# A nanobody interface with a CRM domain-containing protein

The target is a CRM domain-containing protein from Nitrosomonadaceae.

Target sequence: MLEITLAHRLSLRSLAHTINPTVIVSKKGLSENIIKELDQRLRNHELIKIRVLIDDRGTREVLFTEICESLMAAPIQHVGKILIIYRPKPEETKNLAKNKFFKKRELRRTKRSFQS

Starting nanobody, numbered sequentially along the chain: EVQLVESGGGLVQPGGSLRLSCAASGGTFDTYNDGWFRQAPGKEREFVAAIIRKRGFTAYADSVKGRFTISADNSKNTAYLQMNSLKPEDTAVYYCAKFRLLIPRDWGQGTLVTVSS

This is the structural model for those sequences.
């Protein structure tokens, strides 16, 4: 899982008050496809809430840990039936979004330089 | 194919202790998590404890936290559940499982634990 400072986690906890759950997970709907769905949501939104329809807290803690391990995400908070996770967009992905018209050929050149 | 065999169940008085073992055989140790579940008569199977080996984290159902301890011995391919301060409501068939994302892939046969005066 992703490691972040305590200060960074507390700031993300504060930001999380302003967002709505984007994914709902039930016991019956658990599958590896949940990891793919959550990965795509993290690509679009670095901070997300997951609503988990599982009553036992210990069970939700296992799921929280497994999700964060699988996605290389940071566990922000587990409150009630809500799991809050964070994964920053990769710097390369952010750069591609800013410069996709100019950097397409530069990315190919960078790969050749890496080979040495 | 992993085979899981529980042992260590039995009859014990309230306040007593038991240690359950789950021996894995027929394969290599994999990356799945070890868990213990239990089923009391007339109830659904419920989570008891898990060990997340990659991070070394343990998690417990609220009803057993502070009384039960899960551990694993990778050299023996064996997971353990130490059960202390046992209560009558702990009476159940206890199952070990290998699981991922709370989805069991392999189950043991179960071992009966009876806590009675």
């Amino acid at each position: 899982m992703l490691e972040i400072t305590l200060a960074h986690r507390l700031s993300l906890r504060s930001l999380a008050h302003t967002i709505n759950p984007t994914v709902i997970v039930s016991k019956k709907g658990l599958s590896e496809n949940i990891i793919k769905e959550l990965d795509q949501r993290l690509r679009n939104h670095e901070l997300i809430k997951i609503r988990v329809l599982i009553d036992d807290r210990g069970t939700r803690e296992v799921l929280f840990t497994e999700i964060c391990e699988s996605l290389m995400a940071a566990p922000i908070q587990h409150v009630g039936k809500i799991l809050i996770i964070y994964r920053p967009k990769p710097e390369e992905t952010k750069n591609l979004a800013k410069n996709k018209f100019f950097k397409k050929r530069e990315l190919r050149r960078t790969k050749r330089s890496f080979q040495s | 194919e992993v085979q899981l065999v529980e042992s260590g169940g039995g009859l014990v008085q309230p306040g007593g202790s038991l240690r359950l073992s789950c021996a894995a055989s027929g394969g290599t140790f994999d990356t799945y998590n070890d868990g213990w579940f239990r089923q009391a008569p007339g109830k659904e199977r419920e989570f008891v404890a898990a060990i997340i080996r990659k991070r070394g984290f343990t998690a417990y159902a609220d009803s057993v936290k502070g009384r039960f301890t899960i551990s694993a011995d990778n050299s023996k391919n064996t997971a353990y559940l130490q059960m202390n301060s046992l209560k009558p409501e702990d009476t159940a068939v206890y199952y070990c499982a290998k699981f991922r994302l709370l989805i069991p892939r392999d189950w043991g046969q179960g071992t009966l634990v009876t806590v009675s005066s």

All structures and binding outcomes here are computer predictions, not measurements.

## CDR1

The first candidate carries F29D in CDR1 and gives a predicted gain, becoming the working design. Neither the phenylalanine nor the aspartate holds a steady contact with the target. Elsewhere, binder D62 comes to rest against target D56, and binder I103 leaves target S31. These small differences do not clearly explain the gain.

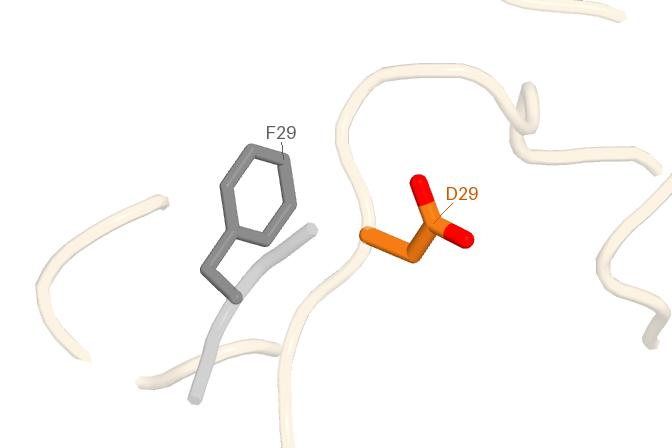
F29D, with the old binder laid onto the new pose, the old side chain gray and the new one orange; target residues, blue in close-ups, are too distant to appear. Dashes in these pictures mark polar contacts in a single prediction; only those that persist from model to model count as bonds in the text.

## CDR2 and CDR3 together

R53P and R55V in CDR2 are combined with L101Y and L102G in CDR3, and computed binding goes up. All four are carried forward. The pose shifts: where binder L101 lay against target E32 and I35, Y101 meets target L30 and S31 and forms a backbone-to-backbone hydrogen bond with L30. Binder G102 gives up the leucine's contacts with target L30, T59, V62 and L63, but keeps a backbone hydrogen bond to target E66.

In CDR2, V55 still touches target E69 but lacks the arginine's salt bridges to target E3 and E69, while position 53 makes no lasting contact in either form. Less bulk at 102 may let CDR3 settle against the target's loop, although no change is isolated here.

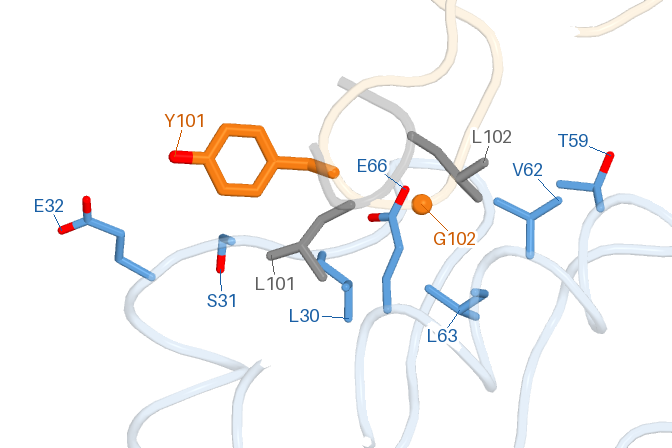
L101Y and L102G with target L30, S31, E32, T59, V62, L63 and E66.

The next candidate, with A50L and F57D in CDR2 and F99V and I103H in CDR3, is a far poorer predicted binder. In the working design, A50 grazes target V62, F57 covers target E61, V62 and T65, F99 meets target T59 and V62, and I103 lies against target K28, G29 and T59. The candidate has no reliable pose. Removing two aromatic rings and adding polar groups plausibly disrupts this packing, but the blame cannot be apportioned.

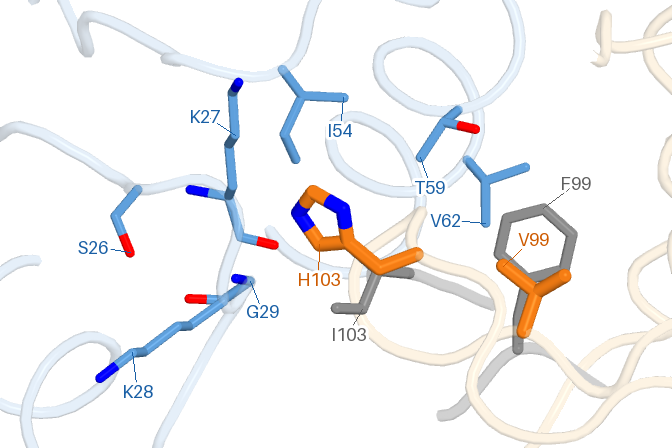
I103H and F99V laid onto the earlier pose, near target K28, G29, I54, T59 and V62.

I103T alone brings a large predicted loss. The isoleucine spans K28 and G29 in the target's loop and T59 in its helix, whereas threonine only brushes these and target K27 and I54. Both side chains branch at the beta carbon, so the missing quality is probably nonpolar bulk.

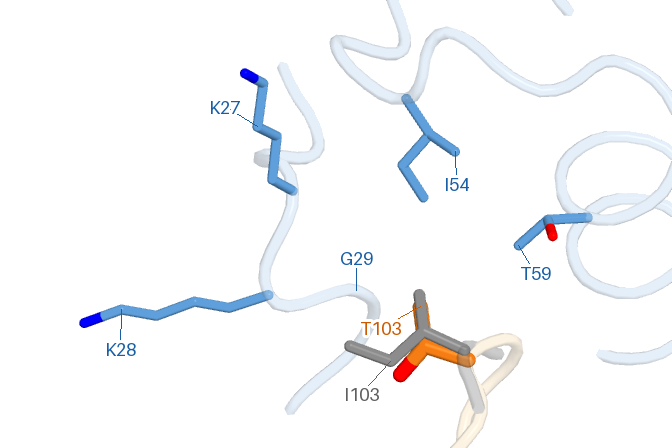
I103T among target K27, K28, G29, I54 and T59.

## CDR2 against the target helix

With F57V, computed binding goes down sharply. The phenylalanine ring lies across target E61, V62 and T65, but valine reaches only T65. Hydrophobic character seems insufficient without the breadth to cover a turn of the helix.

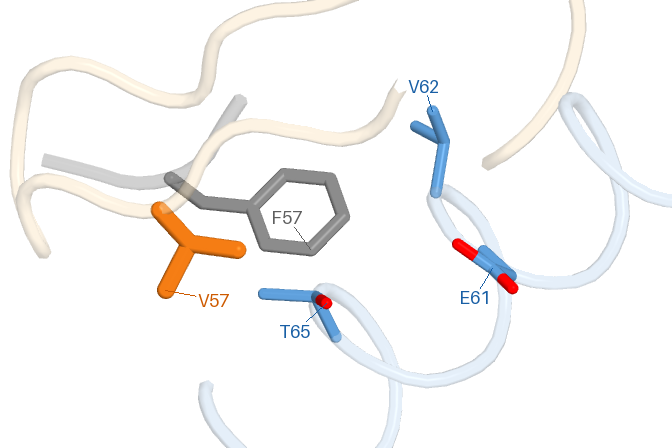
F57V beside target E61, V62 and T65.

A50I makes a much poorer predicted binder. The alanine just touches target V62, and with isoleucine the complex cannot be placed with confidence. A light contact need not mean spare room, and the branched side chain may crowd the helix or neighboring binder residues.

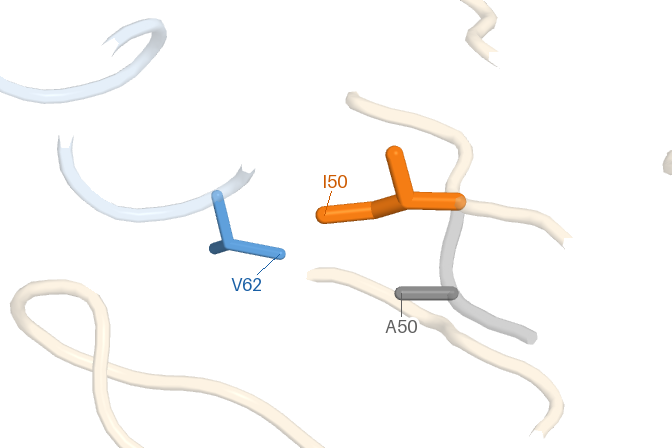
A50I beside target V62.

## Across the target helix and loop

Together, F57R, F99P, G102Y and I103T produce a large predicted loss, with no dependable pose to inspect. The changes remove both CDR phenylalanines from target V62 and put a bulky ring where the binder backbone bonds to target E66. I103T is already costly alone, so the effects of the other three remain unresolved.

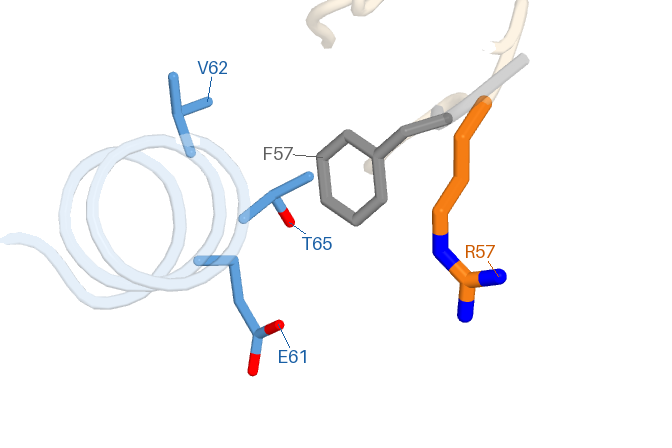
F57R laid onto the earlier pose, with target E61, V62 and T65.

Another candidate combines D30S, V55R, Y101L and I103L, and computed binding falls steeply. Binder position 30, in CDR1, has no steady contact before or after, and R55 regains a salt bridge to target E69. Binder L101 keeps the backbone bond to target L30 but loses target S31, while L103 trades target T59 for I54. The restored charge pair evidently does not rescue the combination. Weaker packing on target T59 would fit the I103T result, but is only one possible cause.

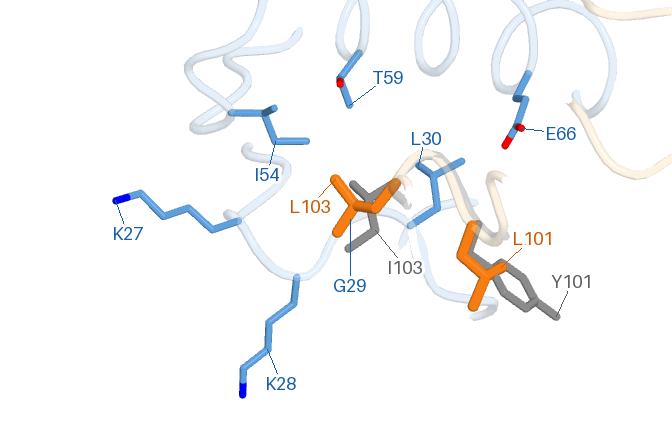
I103L and Y101L with target K27, K28, G29, L30, I54, T59 and E66.

Pairing F57N with P104T in CDR3 yields a far poorer predicted binder. The polar asparagine keeps none of the ring's helix contacts, and threonine loses the proline's faint touch on target T59. In the shifted pose, binder R100 and Y101 engage target E66 in place of G102, and framework F47 gains target V62. Binder F99 leaves target T59, and binder R105 loses its hydrogen bond to the backbone of target K28. The new contacts apparently do not compensate for those lost.

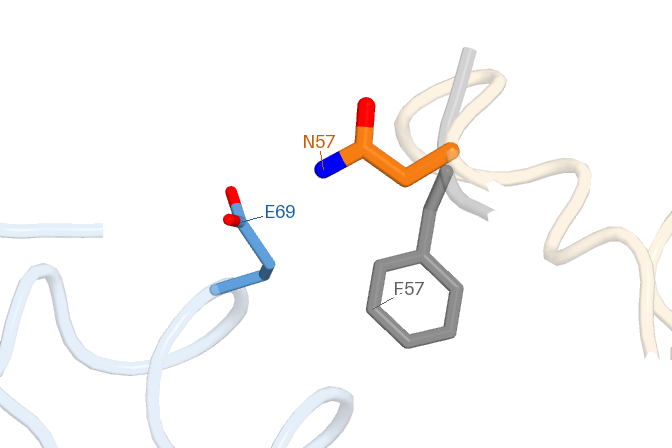
F57N with target E69, the old binder laid onto the new pose.

F57W leaves computed binding about level, and the working design keeps phenylalanine. Tryptophan covers the same target residues, E61, V62 and T65, and adds a hydrogen bond to T65 without evident benefit. Set beside F57V, this suggests that a broad aromatic face is what matters here.

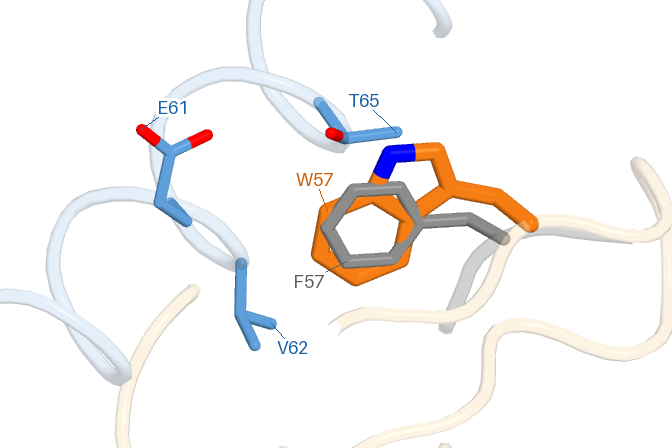
F57W beside target E61, V62 and T65.

For F57L with Y101I, the result is a large predicted loss. No trustworthy pose emerges, so the fate of the contacts from 57 to the target helix, and from 101 to target L30 and S31, is unknown. Leucine lacks a flat ring, and beta-branched isoleucine might hinder the backbone pairing with target L30. Either could be responsible.

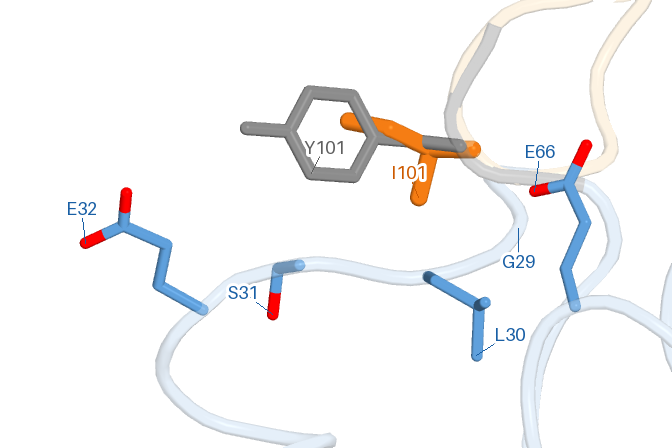
Y101I laid onto the earlier pose, with target G29, L30, S31, E32 and E66.

## CDR3 and its surroundings

G102L restores the starting residue, and computed binding goes far down. The leucine again packs against target T59, V62 and L63, but the pose moves and the backbone bond to target E66 passes from binder position 102 to Y101. Although binder F47 gains target T59 and V62, binder F99 loses T59, and I103 loses target K28 and G29. This single change supports the idea that glycine leaves room for its neighbors to seat themselves.

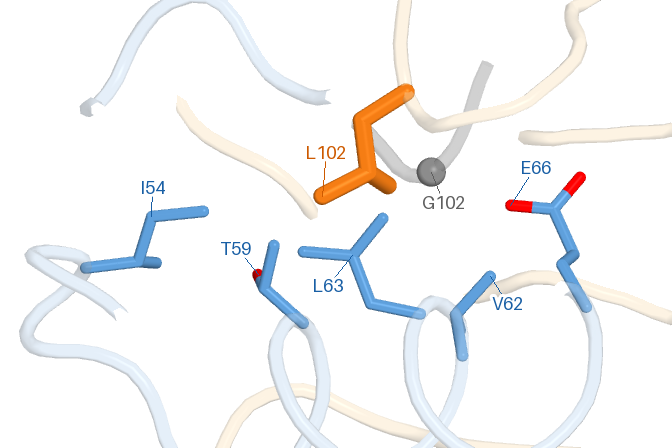
G102L among target I54, T59, V62, L63 and E66.

The I103D candidate is a much poorer predicted binder and has no well-defined pose. Aspartate might seem a natural partner for target K28, but it replaces the isoleucine's packing on target K28, G29 and T59 with a short, charged group that is costly to bury. As with threonine, the site appears to disfavor polarity.

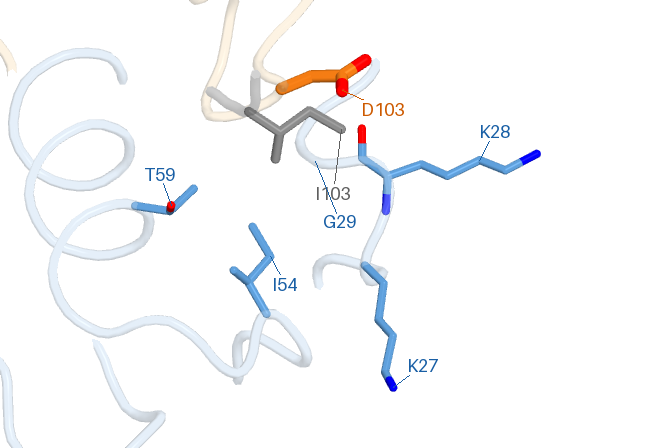
I103D with target K27, K28, G29, I54 and T59.

F99L and R105T together lead to a large predicted loss. One removes the ring lying on target T59 and V62, and the other removes the long side chain that bonds to the backbone of target K28. CDR3 may thus lose its hold on both helix and loop, but the pose is too uncertain to confirm this.

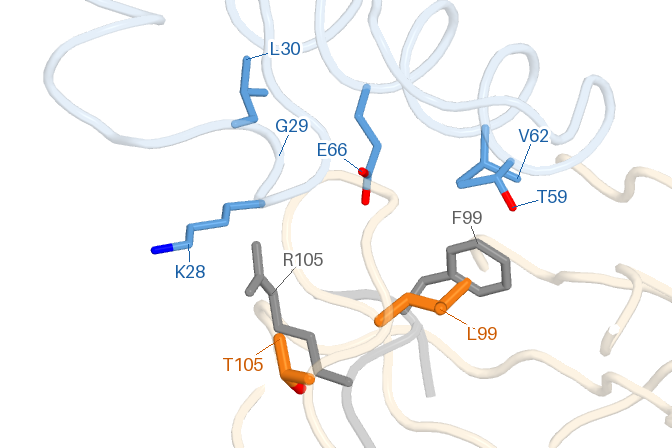
F99L and R105T with target K28, G29, L30, T59, V62 and E66.

When Y101R, G102P, I103L and R105P are introduced, computed binding drops heavily, and no credible pose is found. In the working design, this stretch hydrogen-bonds to target L30, E66 and K28. Proline restricts the backbone and lacks an amide hydrogen, so two of them could disrupt that network, though the other changes may contribute.

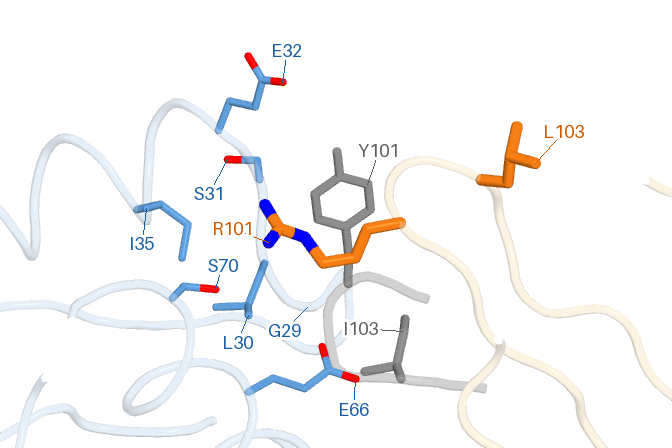
Y101R and I103L laid onto the earlier pose, near target G29, L30, S31, E32 and E66.

D34P in CDR1 with Y101L gives a predicted gain, and both enter the working design. Binder L101 retains the packing and backbone bond with target L30 while giving up target S31, suggesting that the tyrosine ring is dispensable. Binder position 34 makes no stable target contact in either form, and its neighbor N33 loses a hydrogen bond to target E66. The contacts do not explain the gain. Proline may favor a useful loop shape, but its effect cannot be separated from that of Y101L.

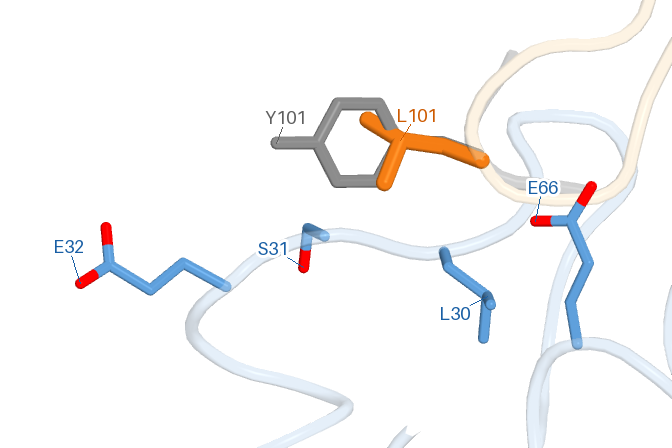
Y101L with target L30, S31, E32 and E66.

P104E sends computed binding far down and is not kept. The proline only grazes target T59, yet the glutamate candidate has no reliable pose. The proline may help shape CDR3, or the added charge may be poorly accommodated.

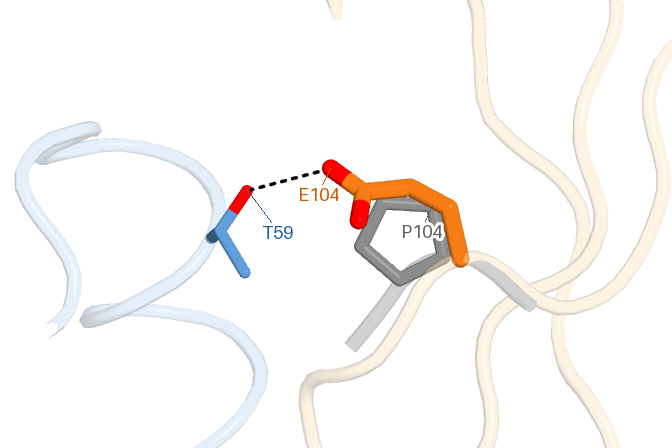
P104E beside target T59.

## The interface as a whole

The best design carries F29D, D34P, R53P, R55V and L102G, with position 101 back at its original leucine. It is a far better predicted binder than the starting nanobody, and its interface is modelled with confidence.

Final sequence: EVQLVESGGGLVQPGGSLRLSCAASGGTDDTYNPGWFRQAPGKEREFVAAIIPKVGFTAYADSVKGRFTISADNSKNTAYLQMNSLKPEDTAVYYCAKFRLGIPRDWGQGTLVTVSS

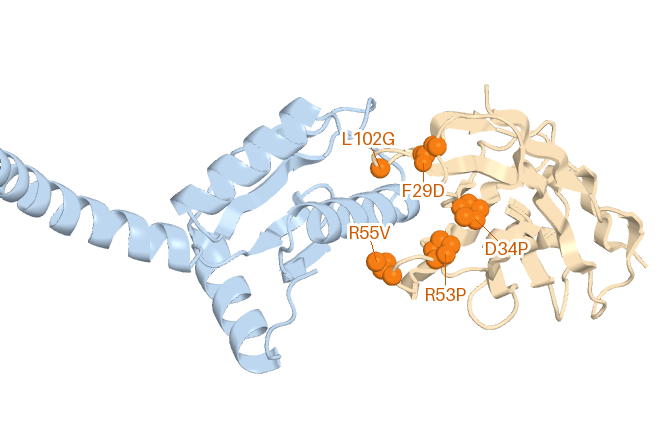
The final complex, with the target pale blue, the binder pale orange and the side chains that differ from the start as orange spheres.

Along the target helix, the predictions favor a broad aromatic side chain, phenylalanine or tryptophan, at binder position 57, with a small alanine at 50. Binder F99 covers target T59 and V62, although its role is never tested alone. Binder I52 and V55 meet target T65 and E69, and framework F47 rests on target D56 and G58.

In CDR3, they favor backbone hydrogen bonds from L101 to target L30 and from a glycine at 102 to target E66. These are accompanied by an isoleucine at 103 spanning the target's loop and helix, a proline at 104, and R105 reaching the backbone of target K28. The predictions argue against added bulk at 50 or 102, loss of the ring at 57, polar or charged residues at 103, and glutamate at 104.